Q: The target is the DUF5615 domain-containing protein from Halococcus.

Target sequence: MAYRILCDENVDPHTVQYLEREGHEAIHVGQALALGVDDHEVAAYAHENEMVILTNDTDFLDPSLHPDRTVLFYTNNRIPAYELAALVAELTEYYPSQNDLPDELYLAEKNG

Starting nanobody sequence: EVQLVESGGGLVQAGGSLRLSCVASGIPIYLFYFAWYRQPPGNERDWVATIAGDSTKYADSVKGRFTVSRDNAKNTLYLQMNSLEPEDTATYYCWDRFRDIWGQGTLVTVSS

This is the structural model for those sequences.
């Protein structure tokens, strides 16, 4: 499996299924923790479980949130779940190991 | 290997416009963090604009006059420069933050 991904609460839950079809391990924060949990709790959980956070919430871009976090950040709240998962899947061509990912990585739509 | 090649520089009169291009190879421009910098003659490189995902930001000195954009199909970043002033004279560089790769630069000269 290429990456271990925690989908933040605003991510369409169907994204988990598409990520798994692409070979990733994925879970939504609503299943792993609960909806509405503090961003610090989400970051702590991701760190403890060696997960990359997939989110559109700029609060996760603050390095003071948690000392060790890796964030895949997108801005289009209307991006289809399959397309978001495809963007993440494409990263493995450039970052074959999760440990090669930068602390923050910004995703834009292909059709932008 | 990742390469960035700038073009579109030249001599333009004050008040004029130019569009710079940065063609990327080896990396999709919609997955990463890119910026434009400029180096005036005899000075340090100054930040001009950033495009990260769908987010754009500008230095105060160019805000309202310069626009950064991208064409994903051509794997090209653009810097549209309007209302050019002699102080905009510089070599303009495209930069990939995550790989710390610079283009070779394109010279813009704004005459009064």
């Amino acid at each position: 499996m290429a990456y271990r991904i925690l989908c933040d609460e605003n991510v369409d839950p169907h994204t988990v299924q598409y990520l798994e079809r692409e070979g990733h391990e994925a879970i939504h924060v609503g299943q792993a923790l609960a909806l509405g949990v503090d961003d610090h709790e989400v970051a702590a959980y991701a760190h403890e479980n060696e997960m990359v956070i997939l989110t559109n919430d700029t609060d996760f871009l603050d390095p003071s949130l948690h000392p060790d976090r890796t964030v895949l950040f997108y801005t289009n709240n209307r991006i289809p779940a399959y397309e978001l998962a495809a963007l993440v899947a494409e990263l493995t061509e450039y970052y074959p190991s999760q440990n090669d990912l930068p602390d923050e990585l910004y995703l834009a739509e292909k059709n932008g | 290997e990742v390469q960035l090649v700038e073009s579109g520089g030249g001599l333009v009169q004050a008040g004029g416009s130019l569009r710079l291009s940065c063609v990327a190879s080896g990396i999709p421009i919609y997955l990463f963090y890119f910026a434009w910098y400029r180096q005036p003659p005899g000075n340090e490189r100054d930040w001009v604009a950033t495009i990260a995902g769908d987010s754009t930001k500008y230095a105060d000195s160019v805000k309202g006059r310069f626009t950064v954009s991208r064409d994903n199909a051509k794997n090209t970043l653009y810097l549209q420069m309007n209302s050019l002033e002699p102080e905009d004279t510089a070599t303009y560089y495209c930069w990939d933050r995550f790989r710390d790769i610079w283009g070779q630069g394109t010279l813009v000269t704004v005459s009064s």

A: Every verdict on binding comes from a prediction, with structures and outcomes alike computed rather than measured.

Q: Numbering each chain sequentially, the first trial changes the binder's Tyr30 to Arg in CDR1 and Arg99 to His in CDR3. What happens?

A: The pair is predicted to impair binding. In the parent sequence, the best design so far, Tyr30 lies against target Leu87, Glu90, Ala108 and Lys110, hydrogen-bonding to Glu90 and, backbone to backbone, to Ala108. Arg99 only grazes target Tyr94 and Tyr95. The variant has no reliable modelled placement; losing the tyrosine is the likelier cause, though neither substitution is isolated.

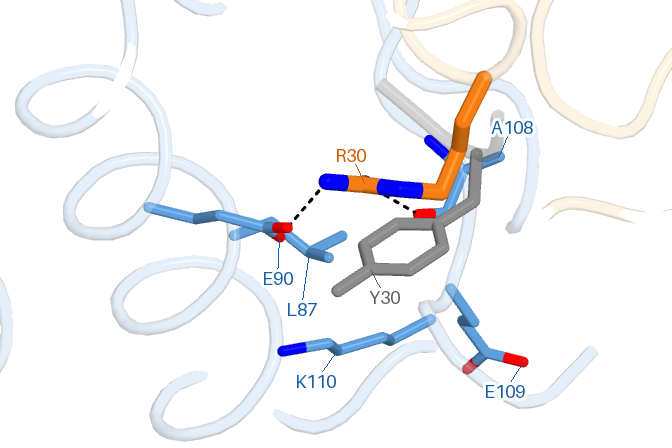
Binder Tyr30 to Arg, with the old side chain gray, the new one orange, and target residues including Leu87, Glu90 and Ala108 blue. Only one of the repeated predictions is pictured each time, with dashes for its possible hydrogen bonds; a bond that most other predictions lack is treated as absent in the text.

Q: What about binder Tyr33 to Arg, in CDR1?

A: It scores below the parent sequence. Tyr33 rests against target Tyr106, and a flexible, charged arginine may be a poor neighbour for that ring. Its own contacts are too uncertain to describe.

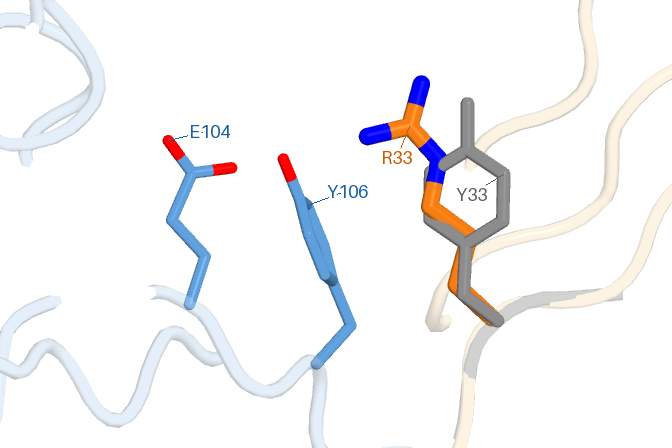
Binder Tyr33 to Arg, with target Glu104 and Tyr106.

Q: How does Phe98 to Gln fare in the binder's CDR3?

A: This substitution is expected to hurt. Phe98 sits against target Pro102, Glu104 and Leu105. No dependable complex emerges with glutamine, but a smaller, polar side chain plausibly covers this partly hydrophobic patch less well.

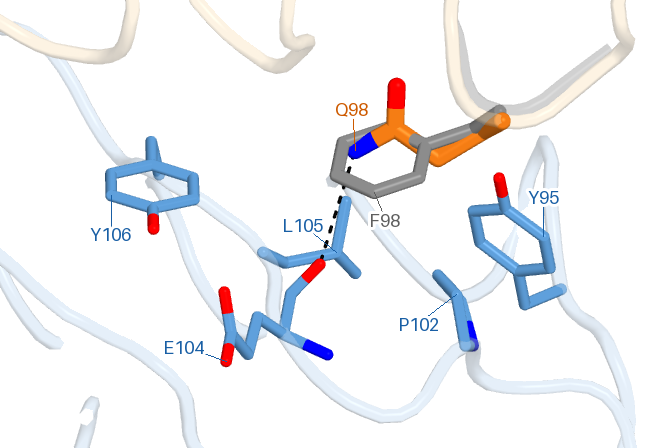
Binder Phe98 to Gln, with target residues including Pro102, Glu104 and Leu105.

Q: And binder Phe32 to Trp in CDR1, with Gly53 to Val in CDR2?

A: Together they score below the parent sequence. Phe32 contacts target Tyr95 and Leu105, while Gly53 skims target Tyr106, Leu107 and Ala108. Both substitutions add bulk, so crowding is possible, but there is no trustworthy structure to show it.

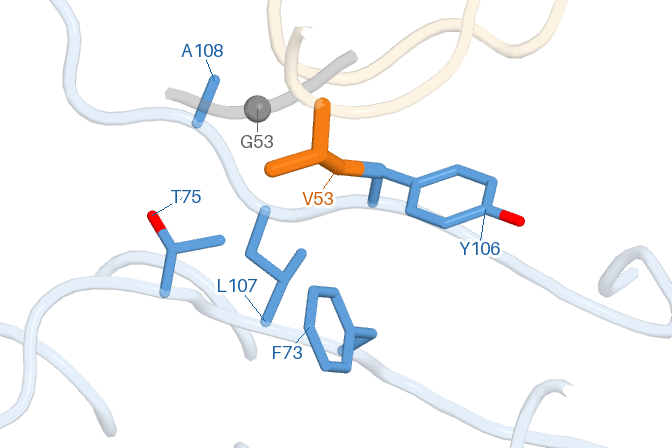
Binder Gly53 to Val, with target residues including Tyr106, Leu107 and Ala108.

Q: What does binder Tyr33 to Gly do?

A: It is predicted to impair binding. Glycine removes the side chain that meets target Tyr106 and makes the backbone more flexible. Either effect could matter, and the variant's position on the target is unresolved.

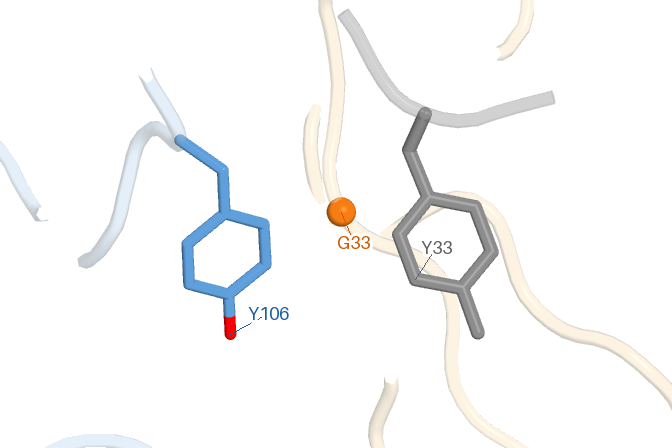
Binder Tyr33 to Gly, with target Tyr106.

Q: Suppose the binder takes Tyr30 to Glu, Phe32 to Lys and, in CDR3, Arg97 to Lys?

A: That combination is expected to hurt. It replaces the contacting rings at 30 and 32 with charges and alters the residue that forms a salt bridge with target Glu104. Binder Glu30 might also repel target Glu90, but the new geometry is uncertain and the causes cannot be separated.

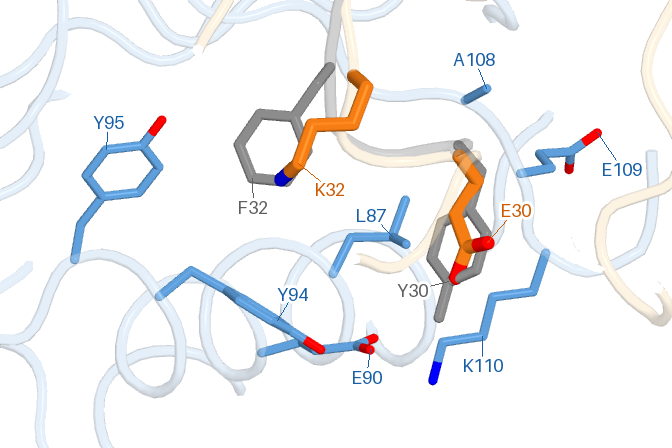
Binder Tyr30 to Glu and Phe32 to Lys, laid onto the parent's pose, with target residues including Glu90, Tyr94 and Tyr95.

Q: What comes of binder Asp54 to Phe in CDR2, plus Phe98 to Ser?

A: The variant scores below the parent sequence. Asp54 hydrogen-bonds to target Thr75 and touches target Ala108. A phenylalanine side chain cannot make that bond, and serine offers little of Phe98's nonpolar surface. With no convincing model of the complex, either loss could be responsible.

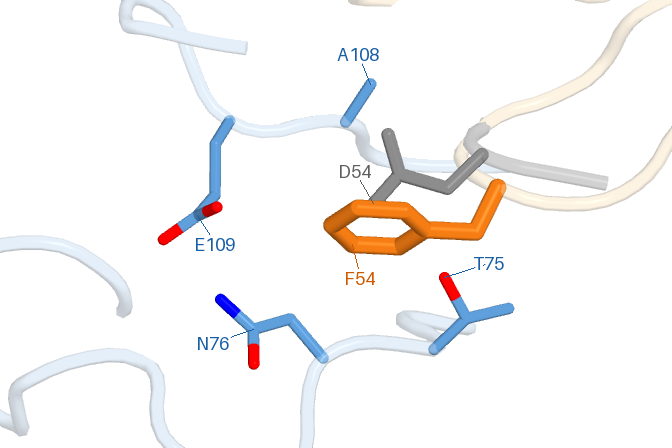
Binder Asp54 to Phe, laid onto the parent's pose, with target Thr75, Asn76, Ala108 and Glu109.

Q: How about binder Gly26 to Phe in CDR1, Tyr30 to Phe and Phe98 to Leu?

A: These are predicted to impair binding. Gly26 has only a glancing contact with target Tyr94, and where its replacement settles is unclear. Phe30 keeps the ring but lacks the hydroxyl that probably bonds to target Glu90, while Leu98 stays hydrophobic but loses the flat aromatic face. Any of them could contribute.

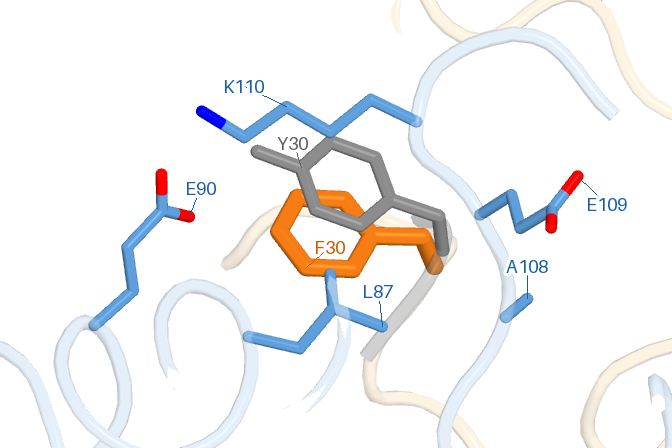
Binder Tyr30 to Phe, with target residues including Leu87, Glu90 and Lys110.

Q: And binder Tyr30 to Asn with Phe32 to Ala?

A: This pair scores below the parent sequence. The shorter side chains may fail to reach target Leu87 and Glu90 from position 30, or target Tyr95 and Leu105 from position 32. The modelling gives no firm arrangement to check that against.

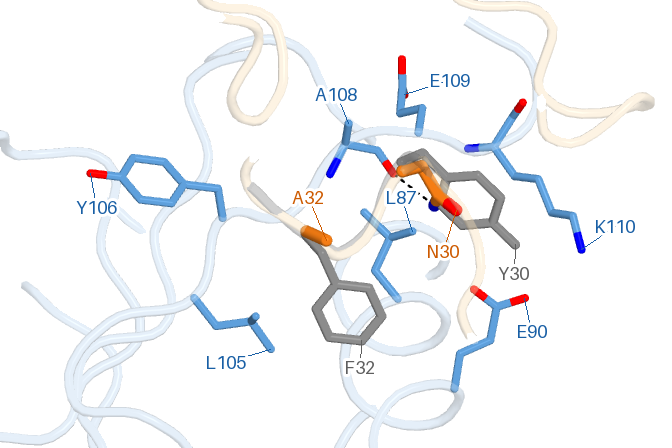
Binder Tyr30 to Asn and Phe32 to Ala, with target residues including Leu87, Glu90 and Leu105.

Q: What follows from binder Gly53 to Asp and Arg97 to Thr?

A: They are expected to hurt. Threonine cannot keep Arg97's salt bridge to target Glu104, and Asp53 adds negative charge facing an already acidic target. Both explanations are inferences, since the variant cannot be placed reliably.

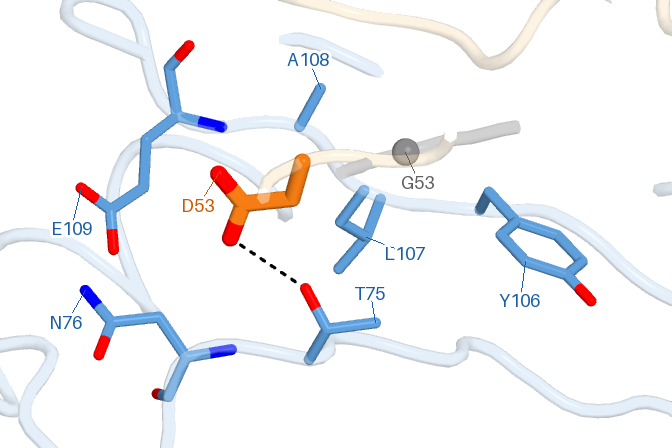
Binder Gly53 to Asp, with target residues including Tyr106, Ala108 and Glu109.

Q: What about binder Leu31 to Phe in CDR1, with Lys57 to Glu in CDR2?

A: The pair is predicted to improve binding, and both substitutions enter the parent sequence. Leu31 lies against Glu90, Leu91 and Tyr94 on a target helix; Phe31 keeps Glu90 and Leu91 and trades Tyr94 for Leu107 on a target strand. Hydrogen bonds from binder Asp54 to target Thr75 and from binder Asn72 to the target's Glu109 backbone are lost.

Position 57 makes no lasting target contact before or after. A larger ring bridging helix and strand is therefore a plausible explanation, though this trial does not isolate it.

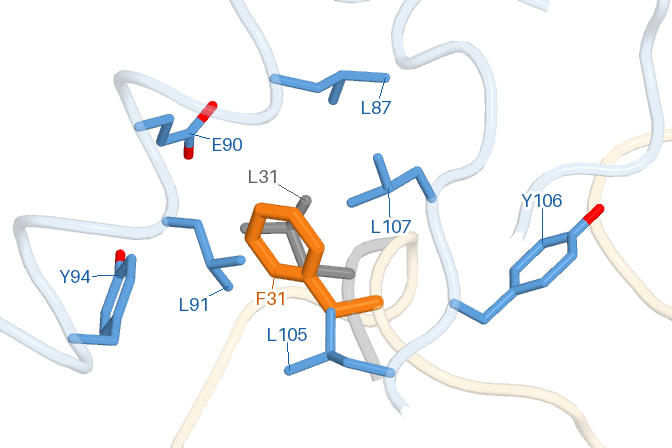
Binder Leu31 to Phe, with target residues including Glu90, Leu91 and Leu107.

Q: On this parent sequence, how does binder Tyr33 to Arg fare?

A: It scores far below the parent. Tyr33 still leans on target Tyr106, and arginine again leaves the complex poorly defined. The same direction in both backgrounds suggests that arginine suits this site badly.

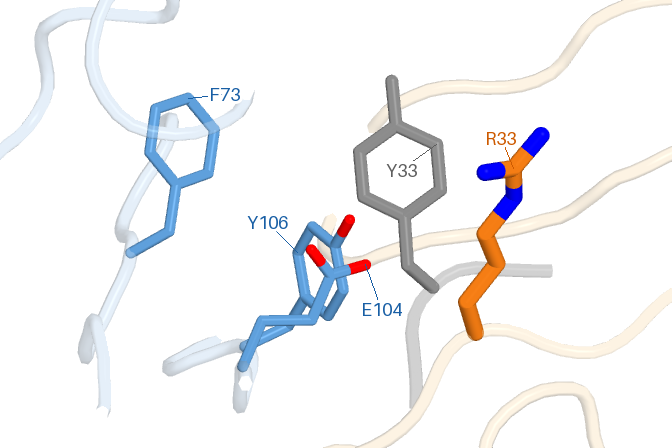
Binder Tyr33 to Arg, with target Phe73, Glu104 and Tyr106.

Q: And binder Pro28 to Glu in CDR1, Phe32 to Ile and Phe98 to Leu?

A: The set is expected to hurt a great deal. In the parent, Pro28 meets target Tyr94, Phe32 now only brushes target Tyr106, and Phe98 nestles among target Leu61, Glu104, Leu105 and Tyr106. Losing the rigid proline or the ring at 98 seems more costly than the change at 32, but the new contacts are unknown.

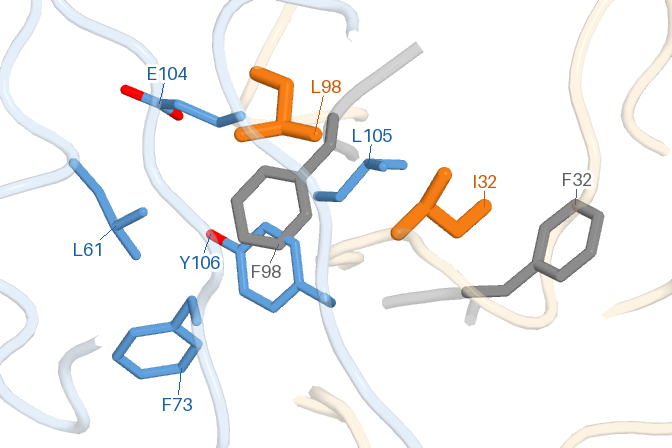
Binder Phe98 to Leu and Phe32 to Ile, with target residues including Leu61, Phe73 and Tyr106.

Q: What happens when binder Tyr30 to Arg accompanies Tyr33 to Arg?

A: They are predicted to impair binding. The binder gives up both the ring beside target Leu87 and Glu90 and the ring beside target Tyr106. No clear bound arrangement results, and positive charge apparently does not compensate, even on an acidic target.

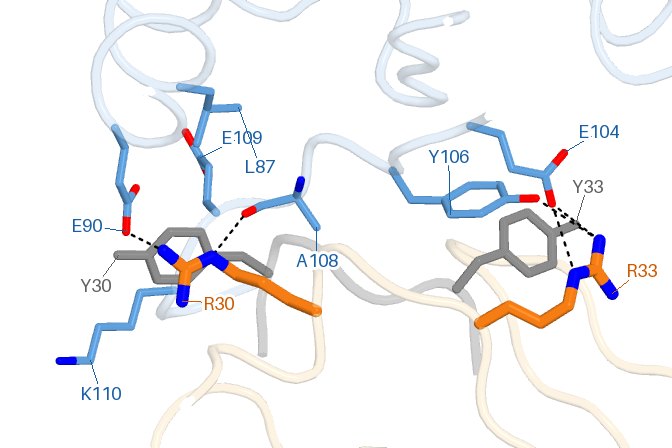
Binder Tyr30 to Arg and Tyr33 to Arg, with target residues including Leu87, Glu90 and Tyr106.

Q: How about binder Phe32 to Ser, Tyr33 to Ala and Arg99 to Leu?

A: This variant scores above the parent sequence and replaces it. Arg99 only skims target Tyr95 and Leu105, whereas Leu99 settles against target Pro102, a nonpolar match. Ser32 brushes target Tyr106 as Phe32 does, and Ala33 touches it more lightly than Tyr33. Binder Phe31 also gains contact with target Tyr94.

The leucine may drive the gain, but the substitutions are not separated. In this combination, at least, neither 32 nor 33 needs a ring.

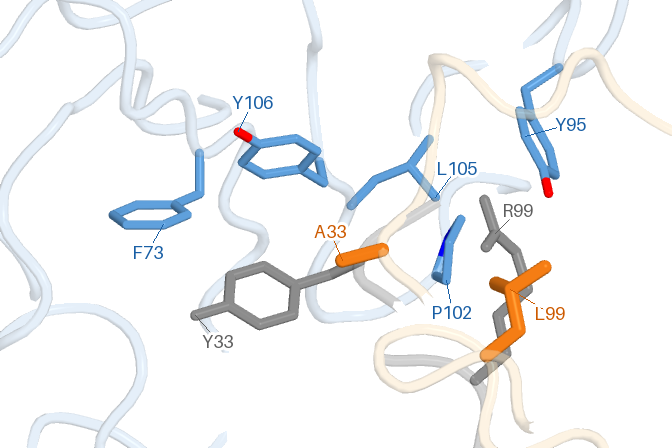
Binder Arg99 to Leu and Tyr33 to Ala, with target residues including Pro102, Leu105 and Tyr106.

Q: What of binder Phe31 to Leu, with Ser55 to Tyr in CDR2?

A: The pair is predicted to impair binding severely. Phe31 reaches target Leu87, Glu90, Leu91, Tyr94 and Leu107, while Ser55 has no persistent target contact. Leucine may underfill that largely hydrophobic site, consistent with the earlier trial at 31. The variant lacks a credible placement, however, and Tyr55 could also interfere.

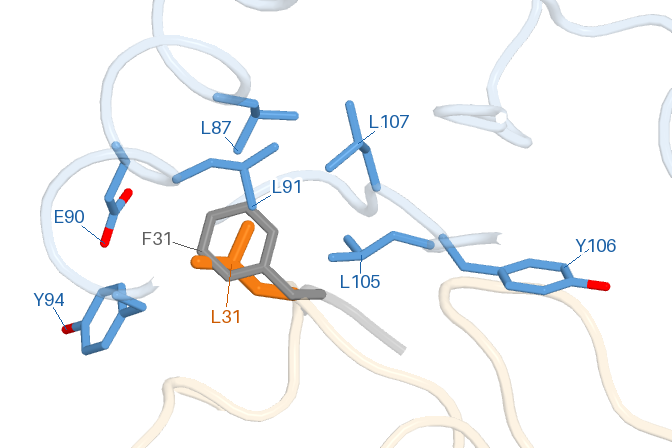
Binder Phe31 to Leu, with target residues including Leu87, Leu91 and Leu107.

Q: What does binder Ser32 to Leu do?

A: It is expected to help, and it joins the parent sequence. Leucine, like serine, only grazes target Tyr106, so its direct contacts do not explain the gain. Elsewhere, binder Leu99 picks up target Leu105 as binder Phe98 releases it, and binder Phe31 loses target Tyr94. The benefit may come from a small rearrangement of the loops.

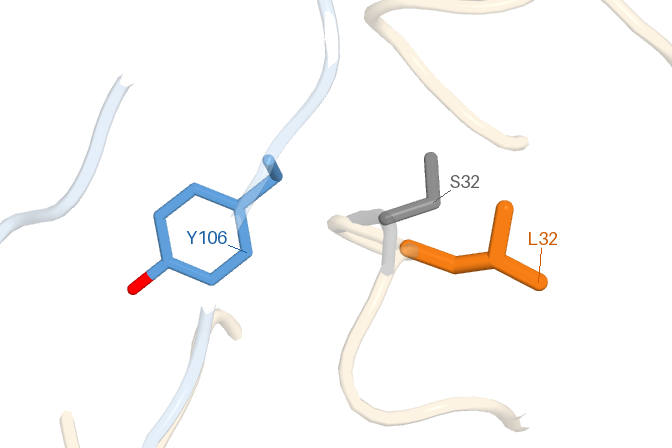
Binder Ser32 to Leu, with target Tyr106.

Q: And binder Tyr30 to Arg, Ala33 to Arg and Leu99 to His?

A: The result scores far below the parent sequence. Arg30 forms a salt bridge with target Glu90 and a hydrogen bond to the target's Ala108 backbone, but loses tyrosine's contact with target Leu87. Ala33 sits snugly against target Tyr106 in this parent, while Arg33 hardly meets it. His99 hydrogen-bonds to target Tyr95 instead of covering target Pro102 and Leu105.

Binder Phe31 also loses target Leu87 while gaining a backbone hydrogen bond with target Tyr106, and binder Phe98 regains target Leu105. Target Glu109 loses both its backbone bond from binder Arg70 and its unfavorable closeness to binder Asp54. Overall, the new polar bonds seem not to repay the lost nonpolar contact.

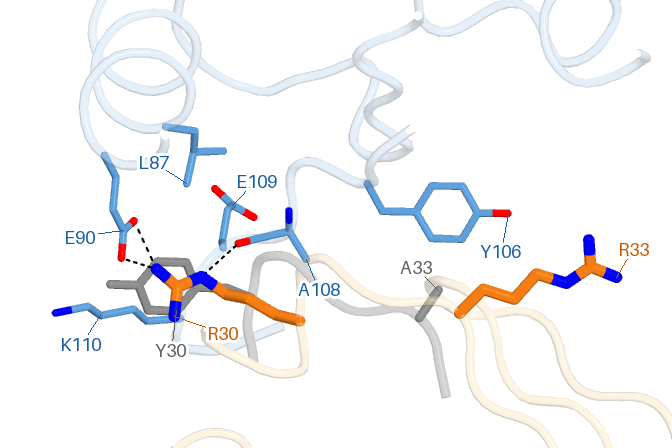
Binder Tyr30 to Arg and Ala33 to Arg, with target residues including Leu87, Glu90 and Tyr106.

Q: How does binder Tyr30 to Arg fare by itself?

A: It is expected to hurt greatly, and here the effect belongs to position 30 alone. The variant's contacts cannot be read with confidence, but arginine presumably fails to reproduce what tyrosine combines: a ring against target Leu87, Ala108 and Lys110, and a hydrogen bond to target Glu90.

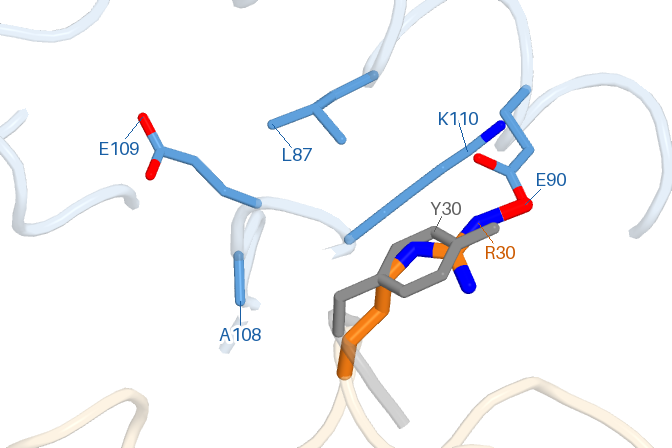
Binder Tyr30 to Arg, with target Leu87, Glu90, Ala108, Glu109 and Lys110.

Q: Which design comes out best overall?

A: The one carrying Leu31 to Phe, Phe32 to Leu by way of serine, Tyr33 to Ala, Lys57 to Glu and Arg99 to Leu. It scores far above the starting nanobody, and its interface is predicted with confidence.

Final sequence: EVQLVESGGGLVQAGGSLRLSCVASGIPIYFLAFAWYRQPPGNERDWVATIAGDSTEYADSVKGRFTVSRDNAKNTLYLQMNSLEPEDTATYYCWDRFLDIWGQGTLVTVSS

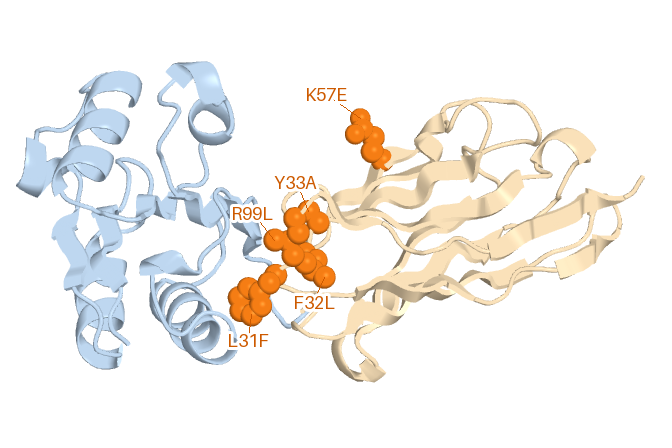
The whole final complex, with the target pale blue, the binder pale orange and the side chains that differ from the start as orange spheres.

Q: What does this target want from a binder?

A: The predictions favor aromatic and nonpolar coverage of the target's helical face from Leu87 to Tyr94 and its strand from Glu104 to Leu107. In CDR1, that means tyrosine at binder position 30, hydrogen-bonded to target Glu90 and Ala108, and phenylalanine at 31, spanning target Leu87, Leu91 and Leu107. In CDR3, they favor phenylalanine at 98, against target Leu61, Phe73, Glu104 and Tyr106, and leucine at 99, against target Pro102 and Leu105. Single substitutions support the choices at 30 and 98, while those at 31 and 99 rest on combined ones.

Around this core, binder Ile27 and Pro28 cover target Tyr94, binder Ala33 and Ala52 meet target Tyr106, and framework Arg70 and Asn72 bond to the target backbone at Glu109 and Lys110. Leucine is preferred to serine at binder position 32, for reasons that remain unclear.

The predictions argue against arginine at binder position 30 or 33, glycine at 33 even though alanine is accommodated, and a smaller polar residue at 98. Although the target is acidic, trading close-fitting rings for positive charge is expected to hurt.